Student: What is the target, and where does the binder sit?

Tutor: It is a bacterial stress-response A/B barrel domain-containing protein. The binder, a nanobody, sits against a helical stretch and the neighboring strand. All structures and binding outcomes here are computed predictions, not measurements.

Student: I have both sequences, each numbered sequentially rather than by an antibody scheme.

Target: MIRHIVMVKLPQEIRAEAVEAIEAGMAPLPGKLSEIKYMDVGANISSSPKAHDLAIVLDFEDEAGLGVFAADPDHKEVVSYIRSRAESISIVDYVL

Starting nanobody: EVQLVESGGGLVQAGGSLRLSCVASGITNGRYLQAWYRQPPGNERDWVATILRSREIYADSVKGRFTVSRDNAKNTLYLQMNSLEPEDTATYYCWDGSNAIWGQGTLVTVSS

The predicted pose of the binder on its target:
Amino acid sequence: MIRHIVMVKLPQEIRAEAVEAIEAGMAPLPGKLSEIKYMDVGANISSSPKAHDLAIVLDFEDEAGLGVFAADPDHKEVVSYIRSRAESISIVDYVL
Amino acid sequence: EVQLVESGGGLVQAGGSLRLSCVASGITNGRYLQAWYRQPPGNERDWVATILRSREIYADSVKGRFTVSRDNAKNTLYLQMNSLEPEDTATYYCWDGSNAIWGQGTLVTVSS
């Protein structure tokens, strides 16, 4: 089992709108892609200057499943949205 | 073990209403990401609606007609379907993202 974690930092002016758009883009994916074994999307509640605004957590059986997710057109649309708006994107993948 | 059991499907005339239920048992994780999908006869499974924490998110085809809700005390997810059309005919499935499991489905048939 592989856990894929993405943290996104967004400009304050668009934060609420962008968080909602990312949530909406991610919502259909788990039922479309059986390779997604777990998904959570959570907005930040911390006031720390080090905090990001949103975290996406996904679990996959293996790297093949992660690869199917990475190539999915609907997922790529969400990635494109994030890249065009994010100040920072941080990713970690690790074995459970 | 975690199980999801859908109920409330049946035959209804166009313009009618149905409420689907999905009862969860054996849940060991939080219940913050749950959804409804449907599979029309001979077609691929389509997303219908999601509850993510307190936020409800709908497919465009059902906005304004369907309402997803949750009763945490009963471990039950609901789908209220109003103004039903023949195109809503499908097997409806609930899905739990915290446990990555599907229910067995409940058939909804909307007659003209």
């Amino acid at each position: 089992m592989i856990r894929h974690i993405v943290m996104v930092k967004l400009p304050q002016e668009i934060r609420a709108e962008a968080v909602e758009a990312i949530e909406a883009g991610m919502a259909p994916l788990p039922g479309k892609l059986s390779e997604i074994k777990y998904m959570d999307v959570g907005a930040n509640i911390s006031s720390s200057p080090k905090a990001h605004d949103l975290a996406i957590v996904l679990d996959f059986e293996d790297e093949a499943g992660l690869g199917v997710f990475a190539a999915d057109p609907d997922h790529k649309e969400v990635v494109s949205y994030i890249r065009s708006r994010a100040e920072s994107i941080s990713i970690v993948d690790y074995v459970l | 073990e975690v199980q999801l059991v859908e109920s409330g499907g049946g035959l209804v005339q166009a313009g009618g209403s149905l409420r689907l239920s999905c009862v969860a048992s054996g849940i060991t994780n939080g219940r913050y990401l749950q959804a409804w999908y449907r599979q029309p006869p001979g077609n691929e499974r389509d997303w219908v609606a999601t509850i993510l924490r307190s936020r409800e998110i709908y497919a465009d085809s059902v906005k304004g007609r369907f309402t997803v809700s949750r009763d945490n005390a009963k471990n039950t997810l609901y789908l209220q379907m109003n103004s039903l059309e023949p195109e809503d005919t499908a097997t409806y499935y609930c899905w739990d993202g915290s446990n990555a499991i599907w229910g067995q489905g409940t058939l909804v048939t909307v007659s003209s």

Mutations are always in the nanobody, and the best design so far is the template. The first trial combines L33Y in CDR1 with T50L and R53H in CDR2. Leu33 touches target Met39, Thr50 touches target Ala27, and Arg53 forms a salt bridge with target Asp40. What happens?

Tutor: A predicted loss, so the template stays. Tyr33 adds target Asp40 and Leu50 keeps Ala27, but His53 makes only a hydrogen bond to Asp40. Losing the charge pair may contribute, though no mutation is isolated.

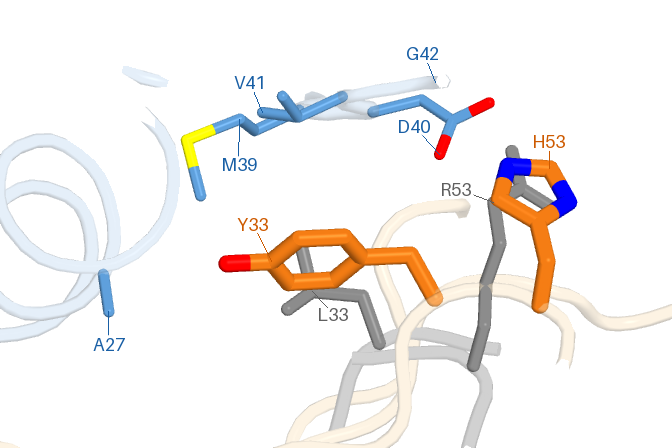
L33Y and R53H near target Met39 and Asp40, with old side chains gray, new ones orange and target residues blue. Throughout, dashed lines are the polar contacts of just the one model drawn; only those that persist from model to model count as bonds in the text.

Student: What about T50L with A100Y? Thr50 meets target Ala27, and Ala100 in CDR3 meets target Lys37.

Tutor: The pair is expected to hurt badly. No reliable bound arrangement emerges, so crowding by the larger side chains is only a guess.

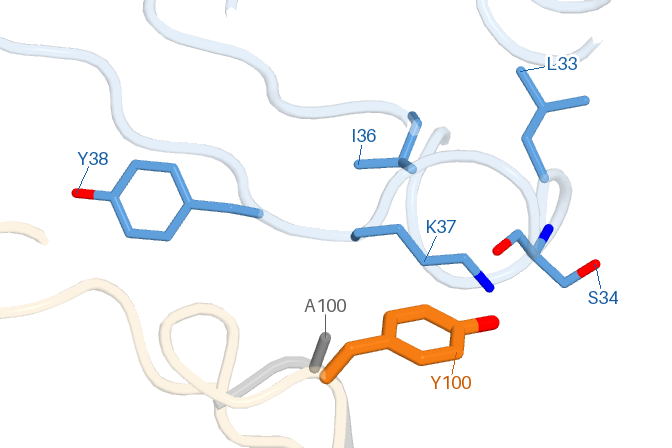
A100Y near target Ile36, Lys37 and Tyr38.

Student: And R55Y alone? Arg55 in CDR2 salt-bridges target Glu23 and hydrogen-bonds to the Glu20 backbone.

Tutor: That is expected to hurt. Tyr55 only grazes target Glu23 and Ala43, and the nanobody shifts. A neutral ring probably cannot replace arginine's charge beside this acidic helix.

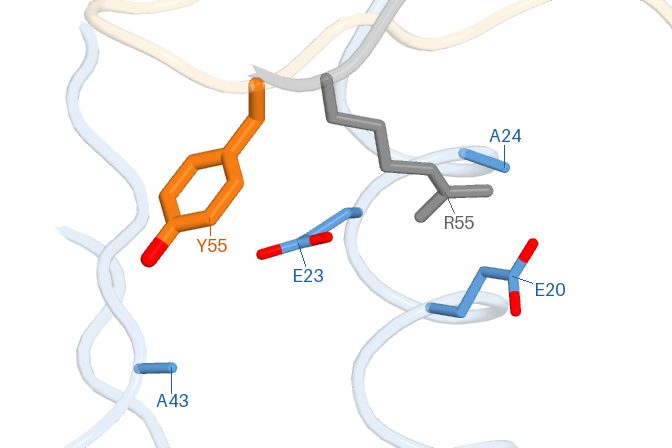
R55Y near target Glu20, Glu23 and Ala43.

Student: Next come Y32N, L52N and E56I. Tyr32 hydrogen-bonds to target Tyr38 and rests on Asp40, Leu52 lies against target Glu23, and Glu56 has no lasting contact.

Tutor: They bring a predicted gain and form the new template. Asn52 hydrogen-bonds to target Glu23 and the Val41 backbone, while Asn32 and Ile56 make no stable contact. An amide plausibly suits that polar spot better than leucine, but the credit cannot be divided.

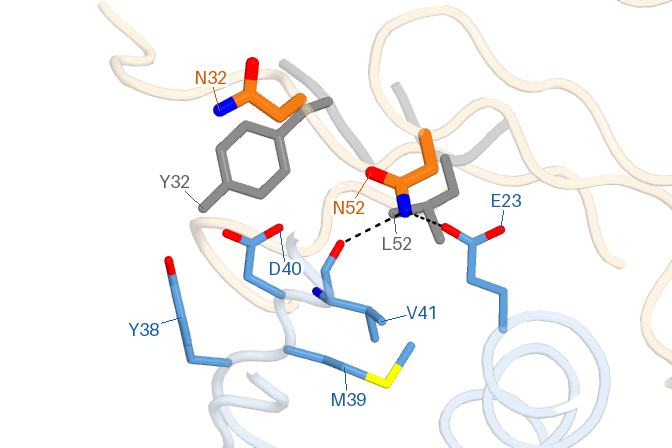
L52N and Y32N near target Glu23, Tyr38 and Val41.

Student: What does L33Y do by itself? Leu33 now touches target Met39 and Asp40.

Tutor: It is expected to help, and the template takes it. Tyr33 lies against target Met39 and Val41, probably covering these hydrophobic residues better. The same mutation was in the first trial, so a group's loss says little about each member.

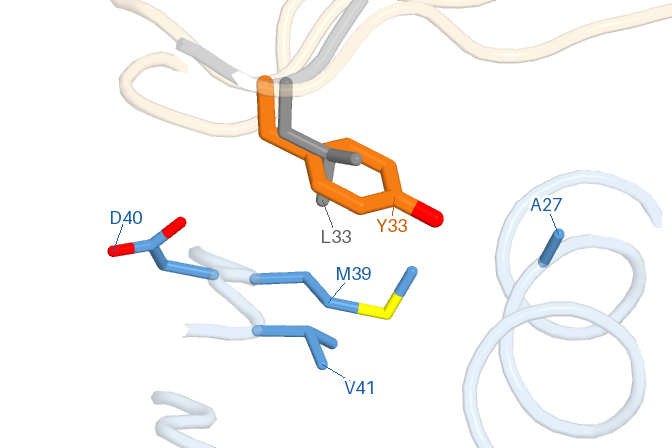
L33Y near target Met39, Asp40 and Val41.

Student: How about R55K, I57R and W95V? Arg55 and Ile57 both meet target Glu23, and Trp95 in CDR3 covers target Pro30 and Met39.

Tutor: The predicted loss is large. Lys55 keeps the salt bridge and Arg57 adds bridges to target Glu20 and Glu23, but Val95 loses touch with the target. The added charge pairs apparently cannot make up for the missing ring.

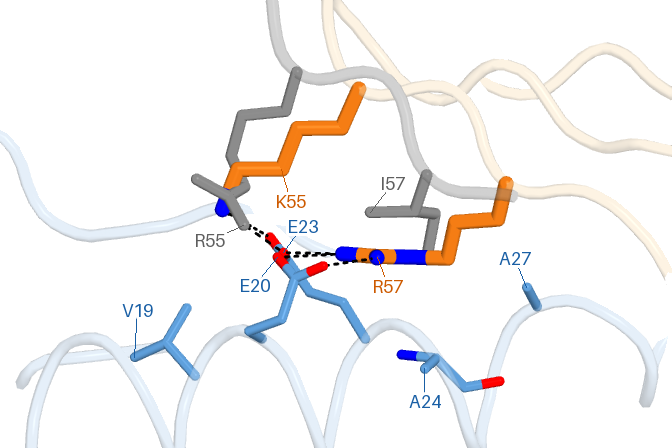
I57R and R55K near target Glu20, Glu23 and Ala24.

Student: And G97F? The backbone of Gly97 in CDR3 hydrogen-bonds to that of target Met39.

Tutor: It is expected to hurt severely. Phe97 packs against target Pro30 and Met39, but the backbone bond goes, as does Trp95's contact with Met39. Having no side chain probably lets glycine bring the backbones together.

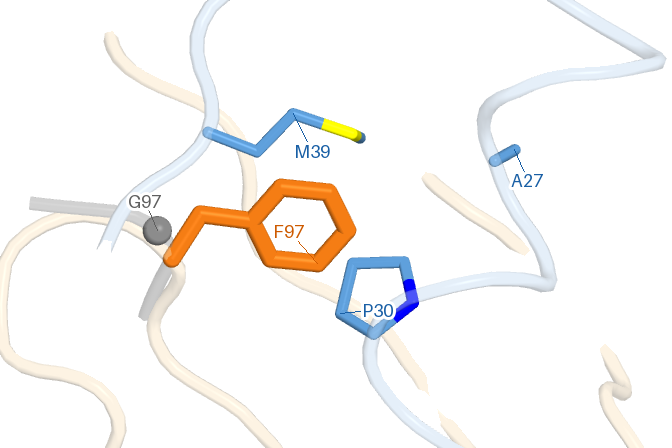
G97F near target Pro30 and Met39.

Student: Then N29V with N52L? Asn29 in CDR1 has no regular contact, and Asn52 hydrogen-bonds to the target's Val41 backbone.

Tutor: Together they give a steep predicted loss. Val29 stays clear, and Leu52 touches target Glu23 and Val41 without hydrogen bonding. That fits a preference for asparagine at 52, without isolating it.

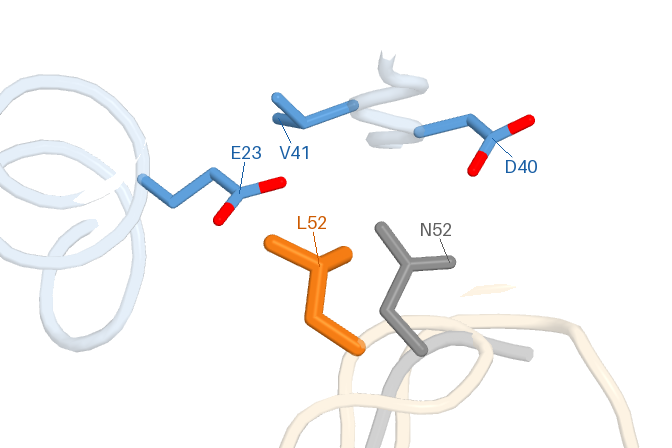
N52L near target Glu23 and Val41.

Student: What of Y33I, where Tyr33 rests on target Met39 and Val41?

Tutor: A predicted loss. Ile33 touches both and adds target Asp40, so the contacts do not explain it. A flat ring may simply fit better than a branched chain.

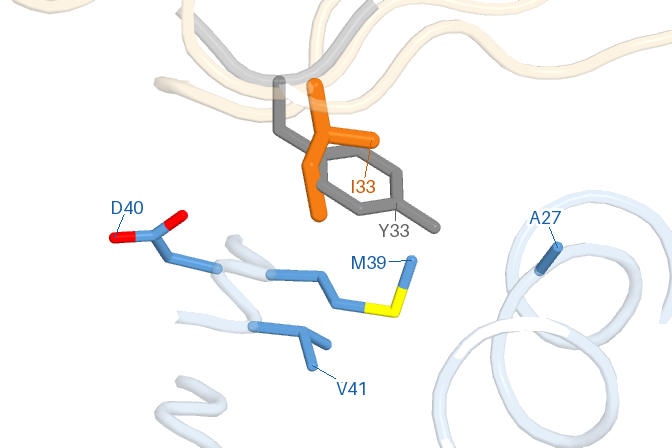
Y33I near target Met39, Asp40 and Val41.

Student: Now T50N, S98L and A100V. Thr50 brushes target Ala27, Ser98 in CDR3 brushes target Tyr38, and Ala100 sits against target Lys37.

Tutor: These are expected to hurt considerably. Leu98 packs against target Tyr38, but Asn50 and Val100 make only glancing contacts, and framework Trp102 leaves target Pro30. Extra bulk may disturb how CDR3 sits.

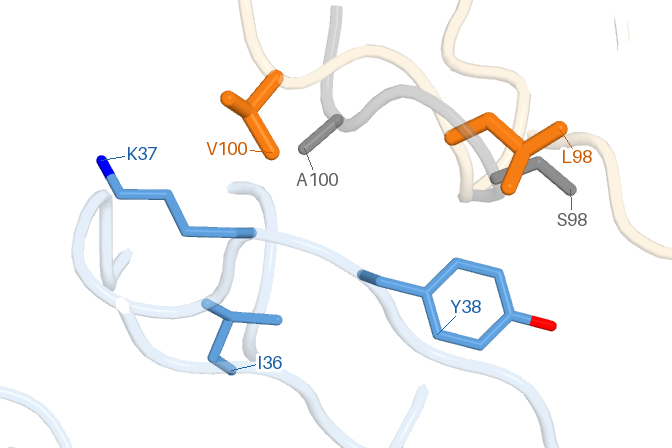
A100V and S98L near target Lys37 and Tyr38.

Student: And I57D with N99D? Ile57 leans on target Glu23, and Asn99 grazes target Lys37.

Tutor: The result is a heavy predicted loss. Asp57 touches target Ala27 instead, Asp99 forms no salt bridge, and Gly97's backbone bond disappears. The helix's glutamates may repel Asp57.

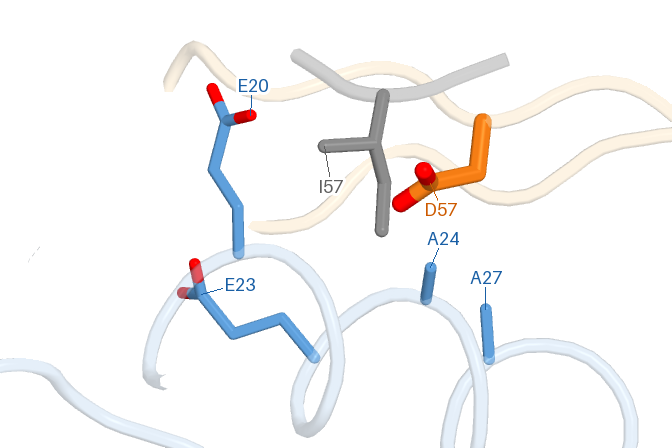
I57D near target Glu20, Glu23 and Ala27.

Student: What about N29V with R31M? Neither CDR1 residue touches the target consistently.

Tutor: This pair is expected to help and enters the template. Neither new residue makes steady contact, so the effect is presumably indirect. Elsewhere, Ser54 gains a hydrogen bond to the target's Ala43 backbone, Tyr33 reaches target Asp40 and Trp95 reaches target Ile36, while Asn52 loses its bond to target Val41.

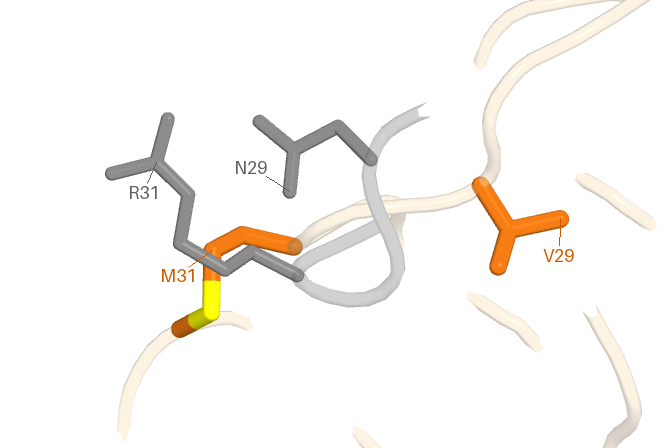
N29V and R31M, with no target residue close enough to draw.

Student: Next are N52R and G97A. Asn52 hydrogen-bonds to target Glu23, and Gly97 to the target's Met39 backbone.

Tutor: A large predicted loss follows. Arg52 bridges to target Asp40 while Arg53 loses that bridge, suggesting competition. Ala97 lacks the backbone bond, so even a methyl group may be too much.

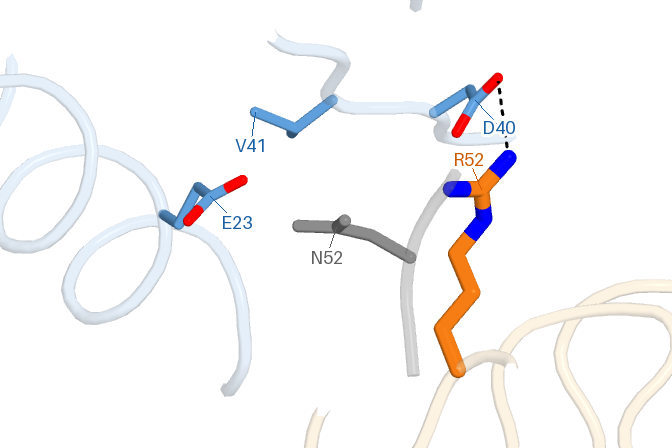
N52R near target Glu23, Asp40 and Val41.

Student: And Y33A with R55K? Tyr33 covers target Met39, Asp40 and Val41, and Arg55 pairs with target Glu23.

Tutor: They are expected to hurt greatly. Lys55 preserves the salt bridge, whereas Ala33 hardly reaches target Met39. That lost packing is the likelier cause.

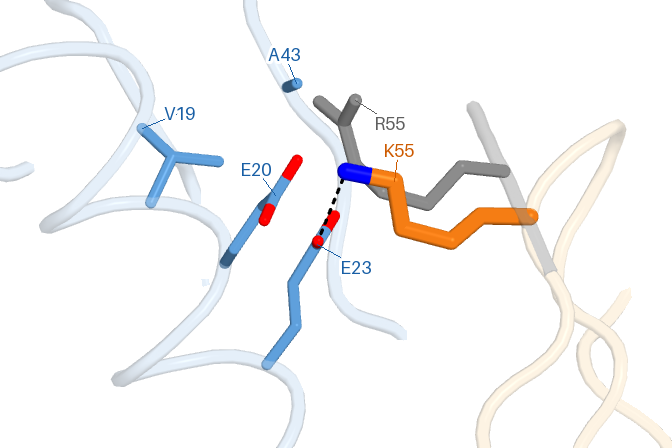
R55K near target Glu20 and Glu23.

Student: Suppose those residues, on the same strand and glutamate, change by Y33L and R55H.

Tutor: Again the predicted loss is large. Leu33 holds only target Met39, and His55 makes a hydrogen bond to target Glu23 in place of the salt bridge. Both changes plausibly contribute.

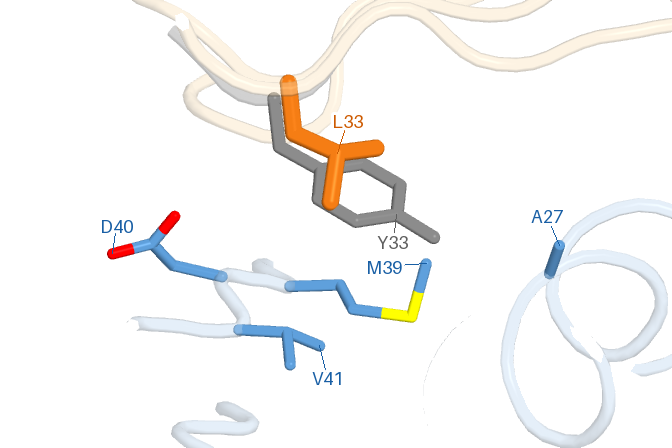
Y33L near target Met39, Asp40 and Val41.

Student: How do Y33R, G97L and S98E fare? Tyr33 and Gly97 both meet target Met39, and Ser98 now rests on target Tyr38.

Tutor: They bring a major predicted loss. Arg33 salt-bridges target Asp40 and hydrogen-bonds to the Met39 backbone, but Leu97 trades its backbone bond for contact with target Pro30, and Glu98 loses touch. The new polar bonds seem a poor exchange.

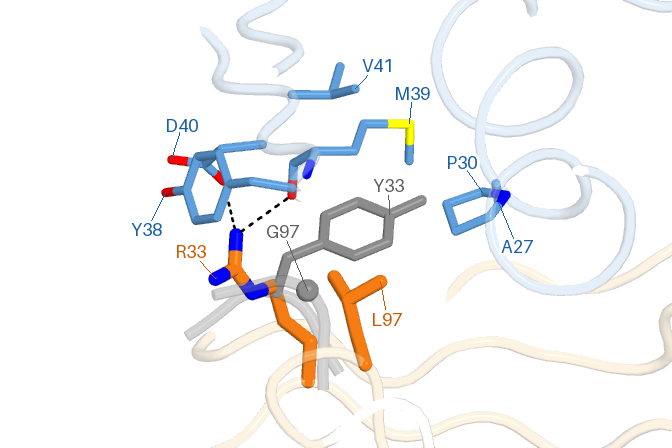
Y33R and G97L near target Pro30, Met39 and Asp40.

Student: And Y33D with S98K, replacing the ring on target Met39 through Val41 and the serine on target Tyr38?

Tutor: That is expected to hurt sharply, and the complex has no dependable arrangement. Repulsion from target Asp40 or Lys37 is possible, but there are no contacts to judge by.

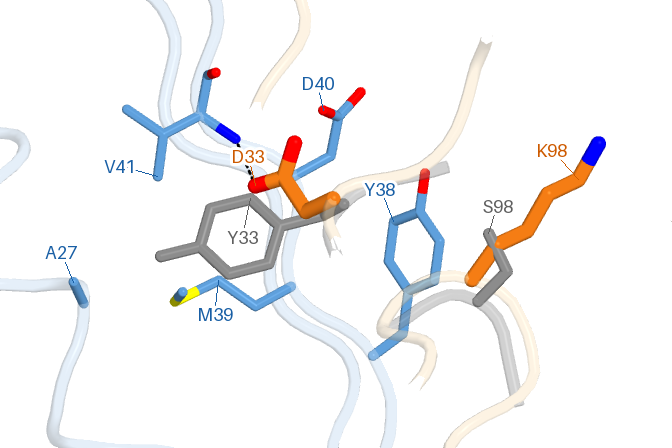
Y33D and S98K near target Tyr38, Met39 and Asp40.

Student: What about W95T alone? Trp95 spans target Pro30, Ile36 and Met39.

Tutor: This single mutation causes a large predicted loss. Thr95 makes no lasting contact, like valine earlier, which suggests this hydrophobic patch needs a large side chain.

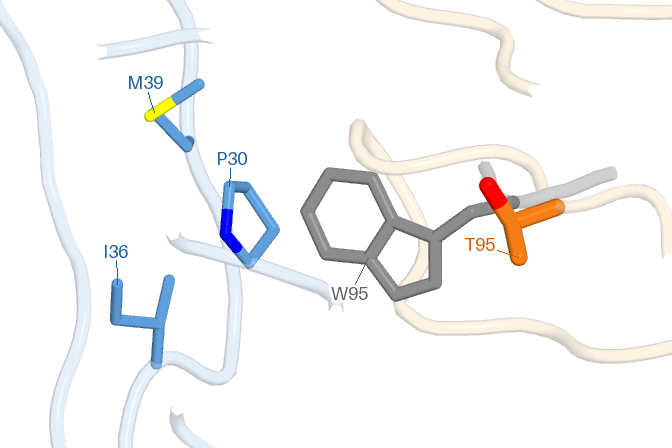
W95T near target Pro30, Ile36 and Met39.

Student: And R55H with G97L? Arg55 has its salt bridge to target Glu23, and Gly97 its backbone bond to target Met39.

Tutor: They are expected to hurt substantially. The nanobody shifts, His55 only hydrogen-bonds to target Glu23, and Leu97 skims target Pro30, Ile36 and Met39. Losing both anchors probably loosens the fit.

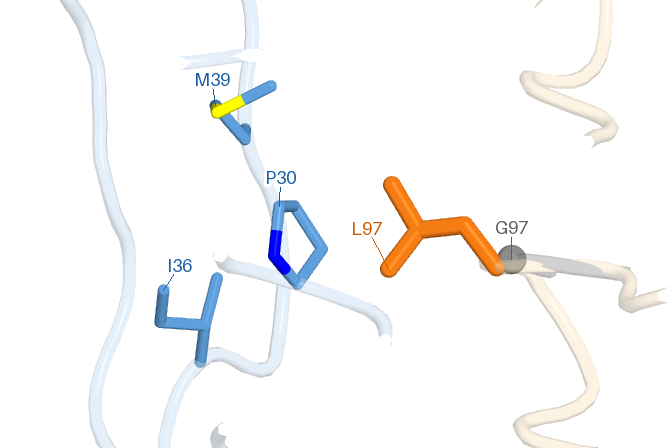
G97L near target Pro30, Ile36 and Met39, with the old binder laid onto the new pose.

Student: Which design is best overall?

Tutor: The template carrying N29V, R31M, Y32N, L33Y, L52N and E56I. It shows a large predicted gain over the start, with a confidently modeled interface.

Final nanobody: EVQLVESGGGLVQAGGSLRLSCVASGITVGMNYQAWYRQPPGNERDWVATINRSRIIYADSVKGRFTVSRDNAKNTLYLQMNSLEPEDTATYYCWDGSNAIWGQGTLVTVSS

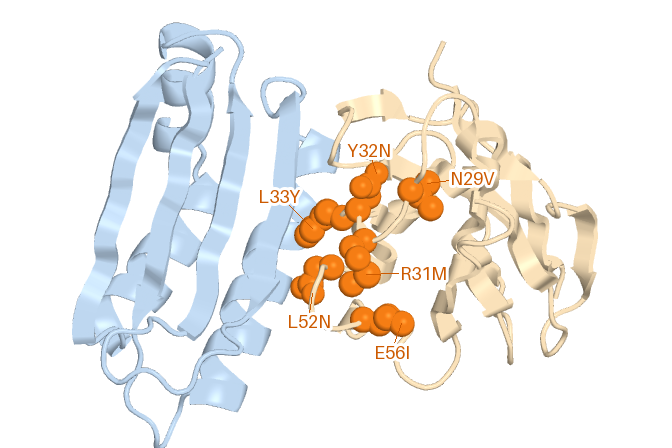
The whole final complex, with the target pale blue, the binder pale orange and side chains that differ from the start as orange spheres.

Student: So what does this target want from a binder?

Tutor: The predictions favor aromatic cover for its hydrophobic residues: Trp95 over target Pro30, Ile36 and Met39, and Tyr33 over target Met39 and Val41. They favor glycine at 97, whose backbone bonds to target Met39, and arginine at 55, paired with target Glu23. With support only from combined mutations, they also favor Asn52 beside target Glu23, Arg53 opposite target Asp40, and small residues at 50, 98 and 100. Framework Tyr37, Trp47 and Trp102 line the target's helical stretch, though they are never mutated.

The predictions argue against shrinking 33 or 95, adding a side chain at 97, removing the positive charge at 55 and, less certainly, placing acids near the target's glutamates or Asp40. Here, no design that gains a salt bridge while giving up aromatic packing or the backbone bond is expected to bind better.